# Design review: an antibody Fv against the molybdopterin synthase sulfur carrier subunit

Target, the molybdopterin synthase sulfur carrier subunit from Verrucomicrobiota: MKLRVLFFSVLRDITGTDEISVEVPAGATMGELLAQVEARWPKIAEWQGSLLLALDQTYVKRDEPLHDGGEVAIMPPVQGG

Starting Fv (each chain numbered sequentially, with H: for heavy, L: for light and no prefix for target residues): VH: QVQLQESGPGLVKPSETLSLTCTVSGFSVSSYSLHWVRQAPGKGLEWLGVINPGGKTNYNTPFTSRLTISVDTSKNQFSLKLSSVTAADTAVYYCARTSMRTLYHWGQGTLVTVSS VL: EIVLTQSPDFQSVTPKEKVTITCRASQSVIFLLHWYQQKPDQSPKLLIKHASELVSGIPSRFSGSGSGTDFTLTINSLEAEDAATYYCQQSFQFPWTFGQGTKLEIK

Backbone model:
């Protein structure tokens, strides 16, 4: 299944983009998607669980199941500088 | 290019259901969060609700019992139904698409008058 | 629900002057506060996103600042075409909410 993943604030500086498409296995969770993102951009793992995560504009925890075509937002907890 | 256009009856009788359609182009209704916003004459903007790519909806508190937002992917449209209308529901109704959690793309708006 | 309170409600201003509009949130919205301009008989237009990011195509005389609960829109040298109503809006949590609006007129 495919997800739109949005990066906000300083995370855009790390990734070089506002948005990517990520493909994950059926039944994957937010935590599994975040693990793929952290593997590609190890600097994102430095937030150590303090990131705000949203699925379809609703804040969720890492165990939240994903769905095809879902929108994932990854945000730092404060305005980055 | 992204475009949104509202359509529907300009006049609705009290107690009936207000029904509007937003026709979009330049993107798929199944891929983005889609919002309805209204503005009573001479008043401010009022957020009504959203439908997300997964089909989940969130409605502003006063409308939870009366508002339905839905998507028709075959026509690339999404719609608003507001039941049991009164004169207080007279407004310009806008459809909008989200970009990076903002309302960046707006339709032109359509006036709906609730009157006998 | 997050209430956004703008100040002032109305301001009559002279061209070339600096204009400041404030928006206060009833609780923190982090950086998810946005500013829109609306001219008579037109749809709202996004000016500033994420508190301080100028939207492409918007004149550089517009700027935004703030975080958390206190936000400011600044028009550094007012032009006649800036006569409009301005709204702040938060997208931190549902329901999304707008401020009550600030109307600017030209003297």
């Amino acid at each position: 299944m495919k997800l739109r993943v949005l990066f906000f604030s300083v995370l855009r500086d790390i990734t070089g983009t506002d948005e990517i498409s990520v493909e994950v296995p059926a039944g994957a969770t937010m935590g599994e998607l975040l693990a793929q993102v952290e593997a590609r951009w190890p600097k994102i793992a430095e937030w150590q669980g303090s990131l705000l995560l949203a699925l379809d504009q609703t804040y969720v925890k890492r165990d939240e199941p994903l769905h095809d075509g879902g929108e994932v937002a990854i945000m730092p907890p404060v305005q980055g500088g | 290019q992204v475009q949104l256009q509202e359509s529907g009856p300009g006049l609705v009788k009290p107690s009936e259901t207000l029904s509007l359609t937003c026709t979009v182009s330049g993107f798929s209704v199944s891929s983005y969060s889609l919002h309805w916003v209204r503005q009573a004459p001479g008043k401010g903007l009022e957020w009504l609700g959203v439908i997300n790519p997964g089909g989940k909806t969130n409605y502003n508190t006063p409308f939870t019992s009366r508002l339905t937002i839905s998507v028709d992917t075959s026509k690339n449209q999404f719609s608003l139904k507001l039941s049991s209308v009164t004169a207080a529901d007279t407004a310009v109704y806008y459809c909008a698409r989200t970009s990076m959690r903002t309302l960046y793309h707006w339709g032109q708006g359509t006036l709906v008058t609730v009157s006998s | 629900e997050i209430v956004l309170t703008q100040s002032p409600d109305f301001q009559s201003v002279t061209p070339k002057e600096k204009v400041t509009i404030t928006c206060r949130a009833s609780q923190s919205v982090i950086f998810l506060l946005h500013w829109y301009q609306q001219k008579p008989d037109q749809s709202p237009k996004l000016l500033i996103k994420h508190a301080s990011e100028l939207v492409s195509g918007i004149p550089s005389r517009f700027s935004g600042s703030g975080s958390g609960t206190d936000f400011t829109l600044t028009i550094n040298s007012l032009e006649a075409e800036d006569a409009a109503t301005y709204y702040c809006q938060q997208s931190f949590q549902f329901p999304w909410t707008f401020g009550q609006g600030t109307k600017l007129e030209i003297k």

All structures and binding outcomes described here come from computation rather than experiment.

## 1. H:G54R and H:R101M

Together these swaps are predicted to improve binding over the starting design. H:Arg54 rests against His67, which the glycine only grazed. H:Met101 keeps the arginine's contacts with Phe8 and Gln57 and adds Met75, so an uncharged side chain may suit this largely hydrophobic patch. Either swap could be responsible, and both are carried forward.

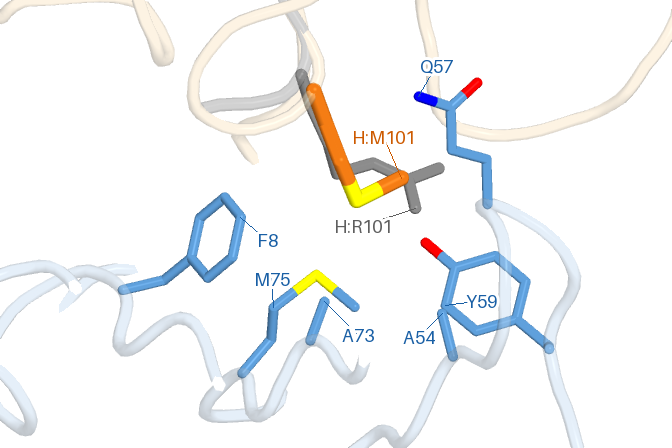
H:R101M near Phe8, Gln57 and Met75, with the old side chain gray, the new one orange and target residues blue. Each close-up shows one of several predicted models, with close polar atoms joined by dashes; only those that persist from model to model count as bonds in the text.

## 2. L:W96R

This swap is predicted to impair binding severely. L:Trp96 lies against Gln57, whereas the arginine variant cannot be placed reliably on the target. A flexible, charged chain is probably a poor substitute for the broad ring, and the tryptophan stays.

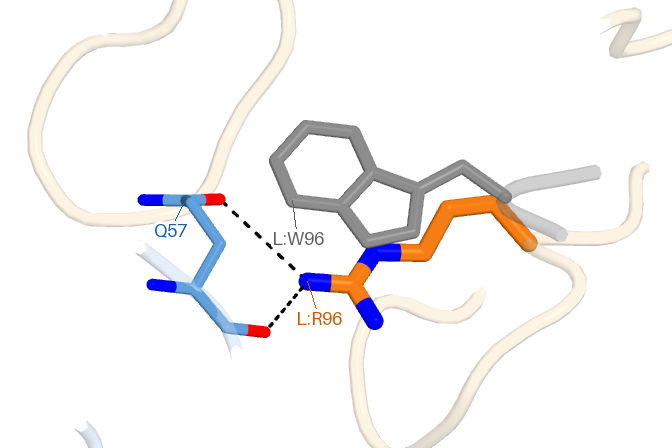
L:W96R beside the target's Gln57.

## 3. H:P53Q and H:T98S

The pair is predicted to diminish binding sharply and is dropped. H:Gln53 still touches Asp56, and H:Ser98 keeps the threonine's hydrogen bond to Gln57. However, H:His35 loses its own bond to Gln57, which suggests that the arrangement around this target residue is easily disturbed.

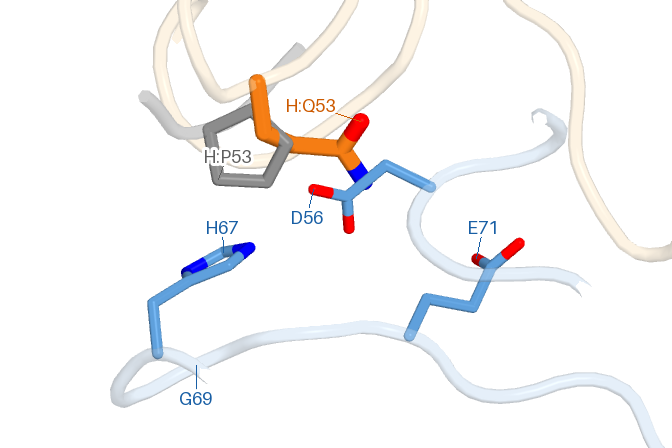
H:P53Q with Asp56, His67, Gly69 and Glu71.

## 4. H:S33Y and H:T98L

This variant is predicted to impair binding greatly, and neither swap is kept. The binder shifts: both new side chains meet Thr58, H:Tyr33 hydrogen-bonds to Glu64, and CDR-H2 reaches Glu64, Pro65 and Leu66. The bonds from H:Thr98 and H:His35 to Gln57 disappear, as does packing against Arg4 and Asp56. The larger residues probably do not fit around Gln57.

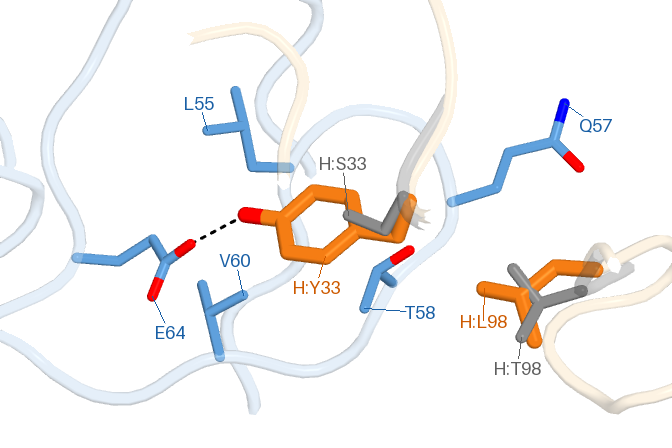
H:S33Y and H:T98L near Gln57, Thr58 and Glu64, with the old binder overlaid on the new pose.

## 5. H:H35Q and L:F94S

These swaps are predicted to diminish binding drastically and are discarded. H:His35 hydrogen-bonds to Gln57 and L:Phe94 leans on it, and with both replaced no dependable complex emerges. Lost support for Gln57 is a plausible cause, though each swap's share is unknown.

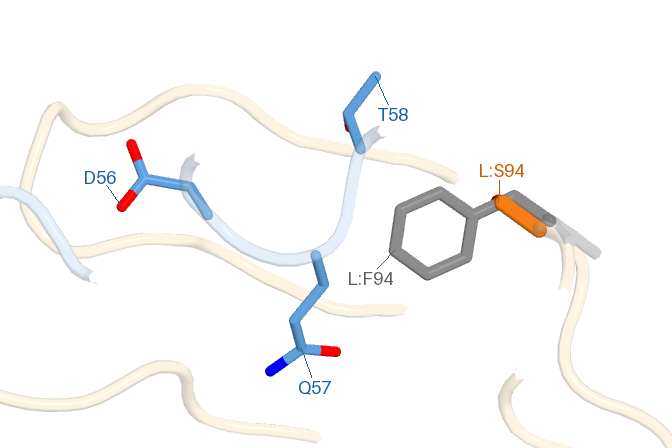
L:F94S next to Asp56, Gln57 and Thr58.

## 6. H:T98D

Aspartate here is predicted to impair binding, so threonine remains. The position's hydrogen bond to Gln57 survives, and the light chain picks up Pro77 and Gln79. Yet H:His35 loses its bond to Gln57, H:Tyr32 its packing against Arg4, and H:Pro53 its packing against Asp56. A negative charge near Glu71 may unsettle the heavy chain's fit.

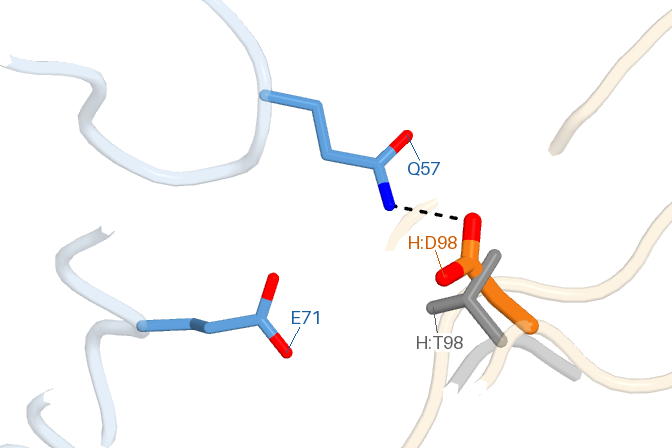
H:T98D with Gln57 and Glu71.

## 7. H:S31D and H:P53T

The combination is predicted to diminish binding and is set aside. The backbone hydrogen bond between H:Ser31 and Arg4 fades to a marginal contact, and H:Thr53 only brushes Asp56, where proline sat closely. H:Arg54 gains a salt bridge to Asp56 and a hydrogen bond to His67, apparently too little to compensate.

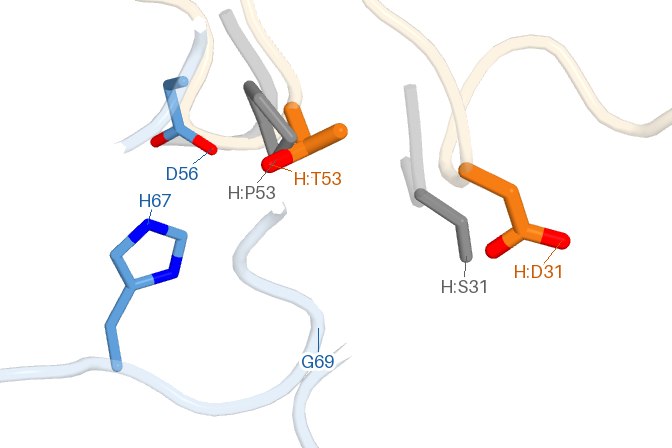
H:P53T and H:S31D, shown with Asp56, His67 and Gly69.

## 8. H:N52L and H:P53L

The two leucines are predicted to boost binding, and both join the best design so far. H:Leu53 extends the proline's contact with Asp56 to His67, and H:Arg54 gains a hydrogen bond to that histidine. H:Leu52 gives up the asparagine's packing against Asp56 and only skims Asp56, Gln57 and Thr58. The benefit may lie in how the whole loop settles.

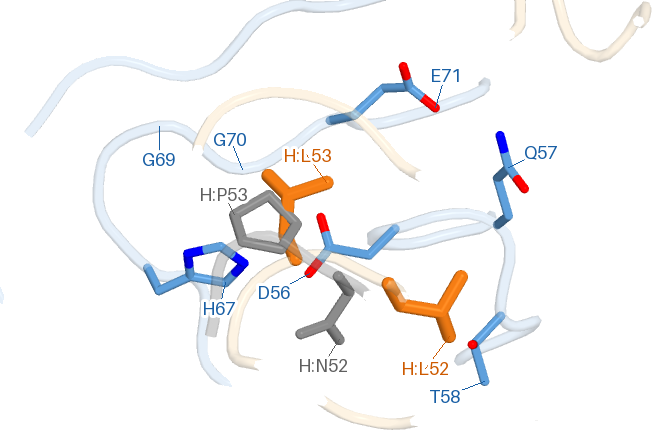
H:N52L and H:P53L facing Asp56, Gln57, Thr58 and His67.

## 9. H:L52F and L:A51K

Relative to the new best design so far, this variant is predicted to impair binding. H:Phe52 sits more firmly against Asp56 than leucine did, while L:Lys51, like the alanine, makes only glancing contact with the target's C-terminal tail. These contacts do not explain the result, and neither swap is retained.

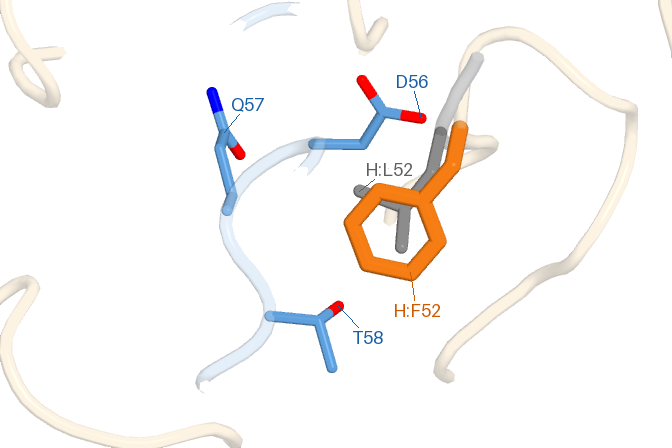
H:L52F alongside Asp56, Gln57 and Thr58.

## 10. H:R54G and L:E53Y

These swaps are predicted to diminish binding and are not adopted. Glycine forfeits the arginine's hydrogen bond and packing with His67. L:Tyr53 lies against Arg12 but, being neutral, cannot reproduce the glutamate's salt bridge. Either loss could account for the decline.

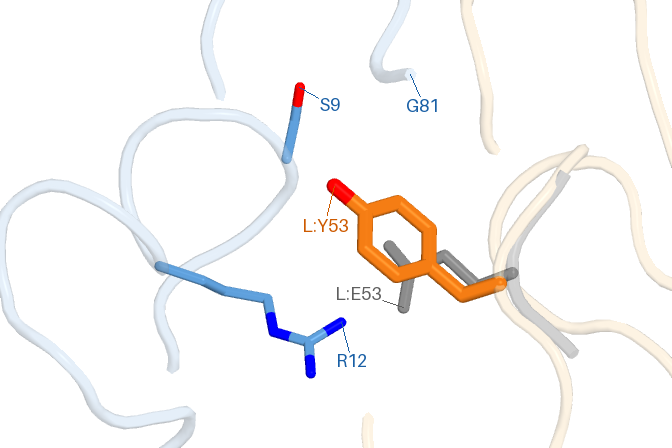
L:E53Y near Ser9, Arg12 and Gly81.

## 11. H:S31D and L:L32F

This pair is predicted to impair binding heavily and is rejected. Beforehand, H:Ser31 has only faint contact with Arg4, and L:Leu32 nestles against Phe8. The variant has no trustworthy placement on the target, so crowding of Phe8 by the new ring is only a guess.

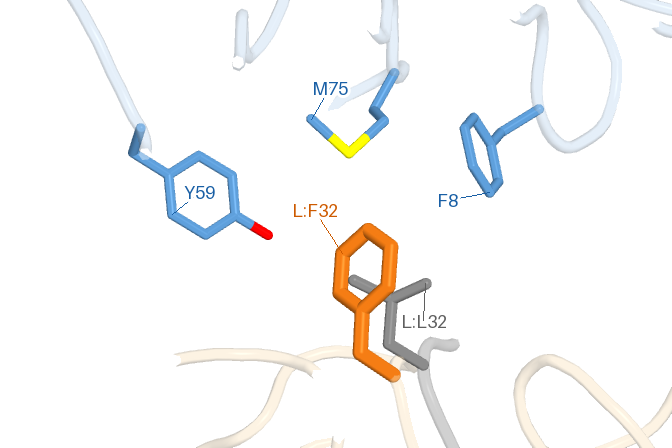
L:L32F with Phe8, Tyr59 and Met75.

## 12. L:I30T and L:E53Y

The variant is predicted to diminish binding, leaving the best design so far unchanged. L:Thr30 stays at the fringe near Pro77, much as isoleucine did, and L:Phe31 loses its contact with Ser9. Tyrosine again trades the Arg12 salt bridge for packing. That recurring loss suggests the charge pair matters, although L:E53Y is not tested alone.

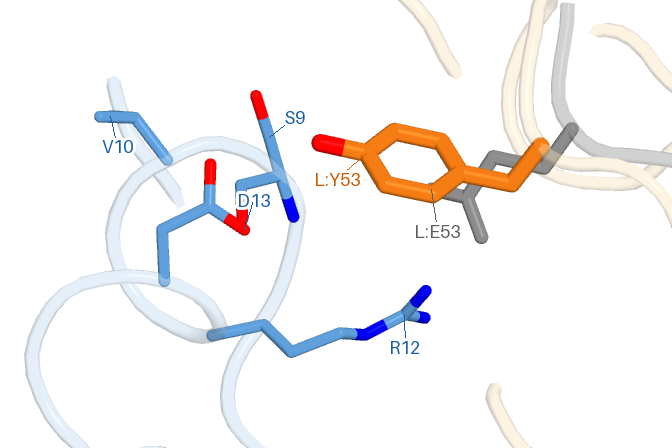
L:E53Y among Ser9, Val10, Arg12 and Asp13.

## 13. H:R54Y and H:M100R

Made together, these swaps are predicted to impair binding, and both are dropped. H:Tyr54 touches His67 without the arginine's hydrogen bond. H:Arg100 keeps the methionine's contacts with Phe8 and Asp18 and bonds to the backbone of Phe7 and Asp18, but it loses Leu6 and brings positive charge near Arg12. L:Leu32 also slips off Phe8. Repulsion and poorer hydrophobic packing may outweigh the new bonds.

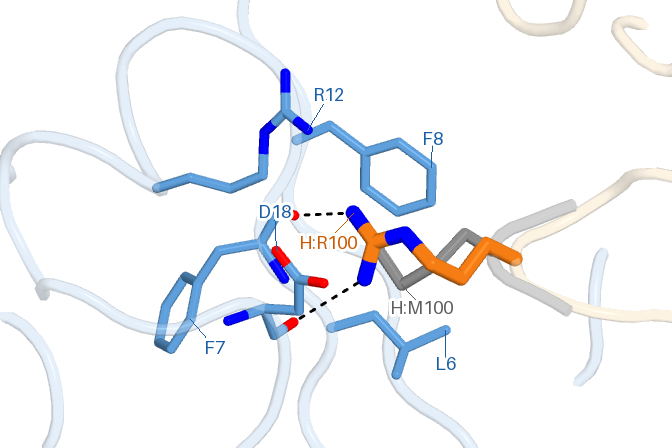
H:M100R beside Leu6, Phe7, Phe8, Arg12 and Asp18.

## 14. H:L52N

Restoring asparagine is predicted to diminish binding steeply, so leucine stays. H:Asn52 settles against Asp56 again, but H:Arg54 loses its hydrogen bond to His67. This lone swap shows that H:Leu52 matters in this design despite its sparse contacts, perhaps by positioning the loop.

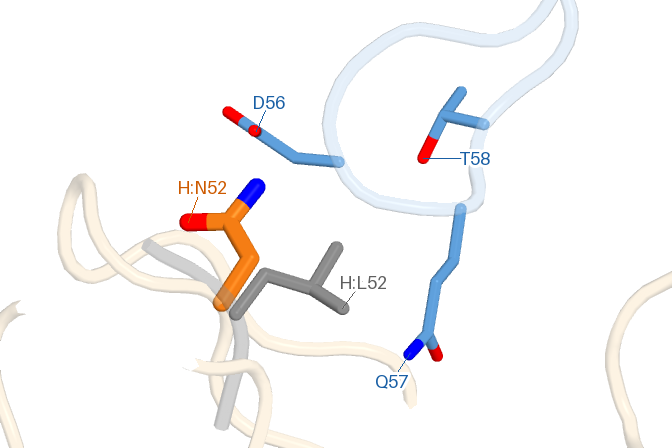
H:L52N with Asp56, Gln57 and Thr58.

## 15. H:M101W

Tryptophan is predicted to boost binding and is kept. It retains the methionine's contacts with Phe8 and Met75, adds Ala54, Gln57, Tyr59 and Ala73, and hydrogen-bonds to Glu71. The indole appears to fill a broad hydrophobic patch while offering its NH to the acid at the edge. Gln57 exchanges its bond with H:Thr98 for one with H:Ser33 and gains packing from H:Leu52. One possible cost is that L:Lys49 now sits near the similarly charged Arg12.

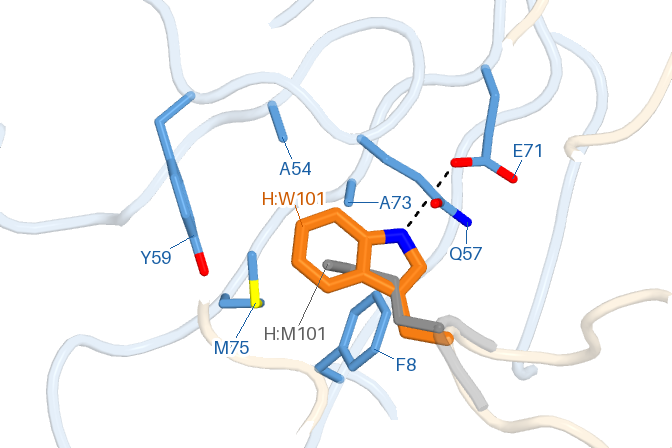
H:M101W amid Phe8, Ala54, Gln57, Tyr59, Glu71, Ala73 and Met75.

## What this target wants from a binder

The best design overall carries H:N52L, H:P53L, H:G54R and H:R101W. It is predicted to improve binding greatly over the start, and its interface is modelled with confidence.

Its sequence: VH: QVQLQESGPGLVKPSETLSLTCTVSGFSVSSYSLHWVRQAPGKGLEWLGVILLRGKTNYNTPFTSRLTISVDTSKNQFSLKLSSVTAADTAVYYCARTSMWTLYHWGQGTLVTVSS VL: EIVLTQSPDFQSVTPKEKVTITCRASQSVIFLLHWYQQKPDQSPKLLIKHASELVSGIPSRFSGSGSGTDFTLTINSLEAEDAATYYCQQSFQFPWTFGQGTKLEIK

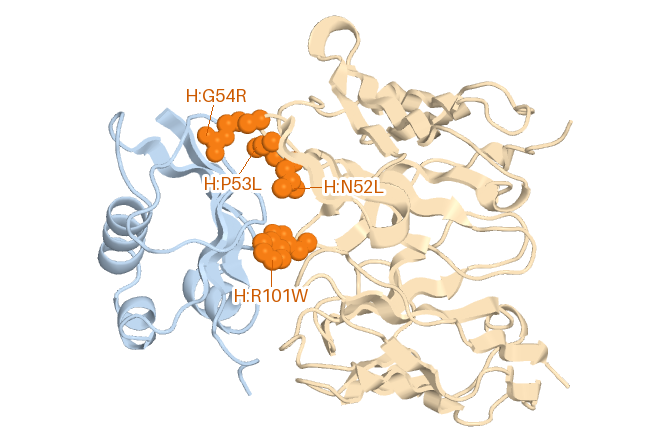
The whole final complex, with the target pale blue, the binder pale orange and side chains that differ from the start as orange spheres.

The predictions favor hydrophobic cover around Phe8 and Met75. A large aromatic side chain, H:Trp101, has the clearest support there, and H:Met100, L:Phe31, L:Leu32 and L:His50 also contact Phe8. Nearby, L:Phe92 holds Tyr59.

They also favor preserving the surroundings of Gln57: aromatic L:Phe94 and L:Trp96, small polar H:Ser33 and H:Thr98, and H:His35. In CDR-H2, aliphatic H:Leu52 is preferred over asparagine. H:Leu53 and H:Arg54 between them engage Asp56 and His67, though neither is tested alone. At the edges, acidic L:Glu53 pairs with Arg12, while H:Ser31 and H:Tyr32 meet Arg4.

Single swaps argue against L:W96R, H:T98D and H:L52N. Paired swaps argue, less conclusively, against added bulk at H:Ser33, H:Thr98 or L:Leu32, an acid at H:Ser31, a positive charge at H:Met100, and giving up the Arg12 salt bridge. New hydrogen bonds do not reliably improve predicted binding when they come at the expense of existing contacts.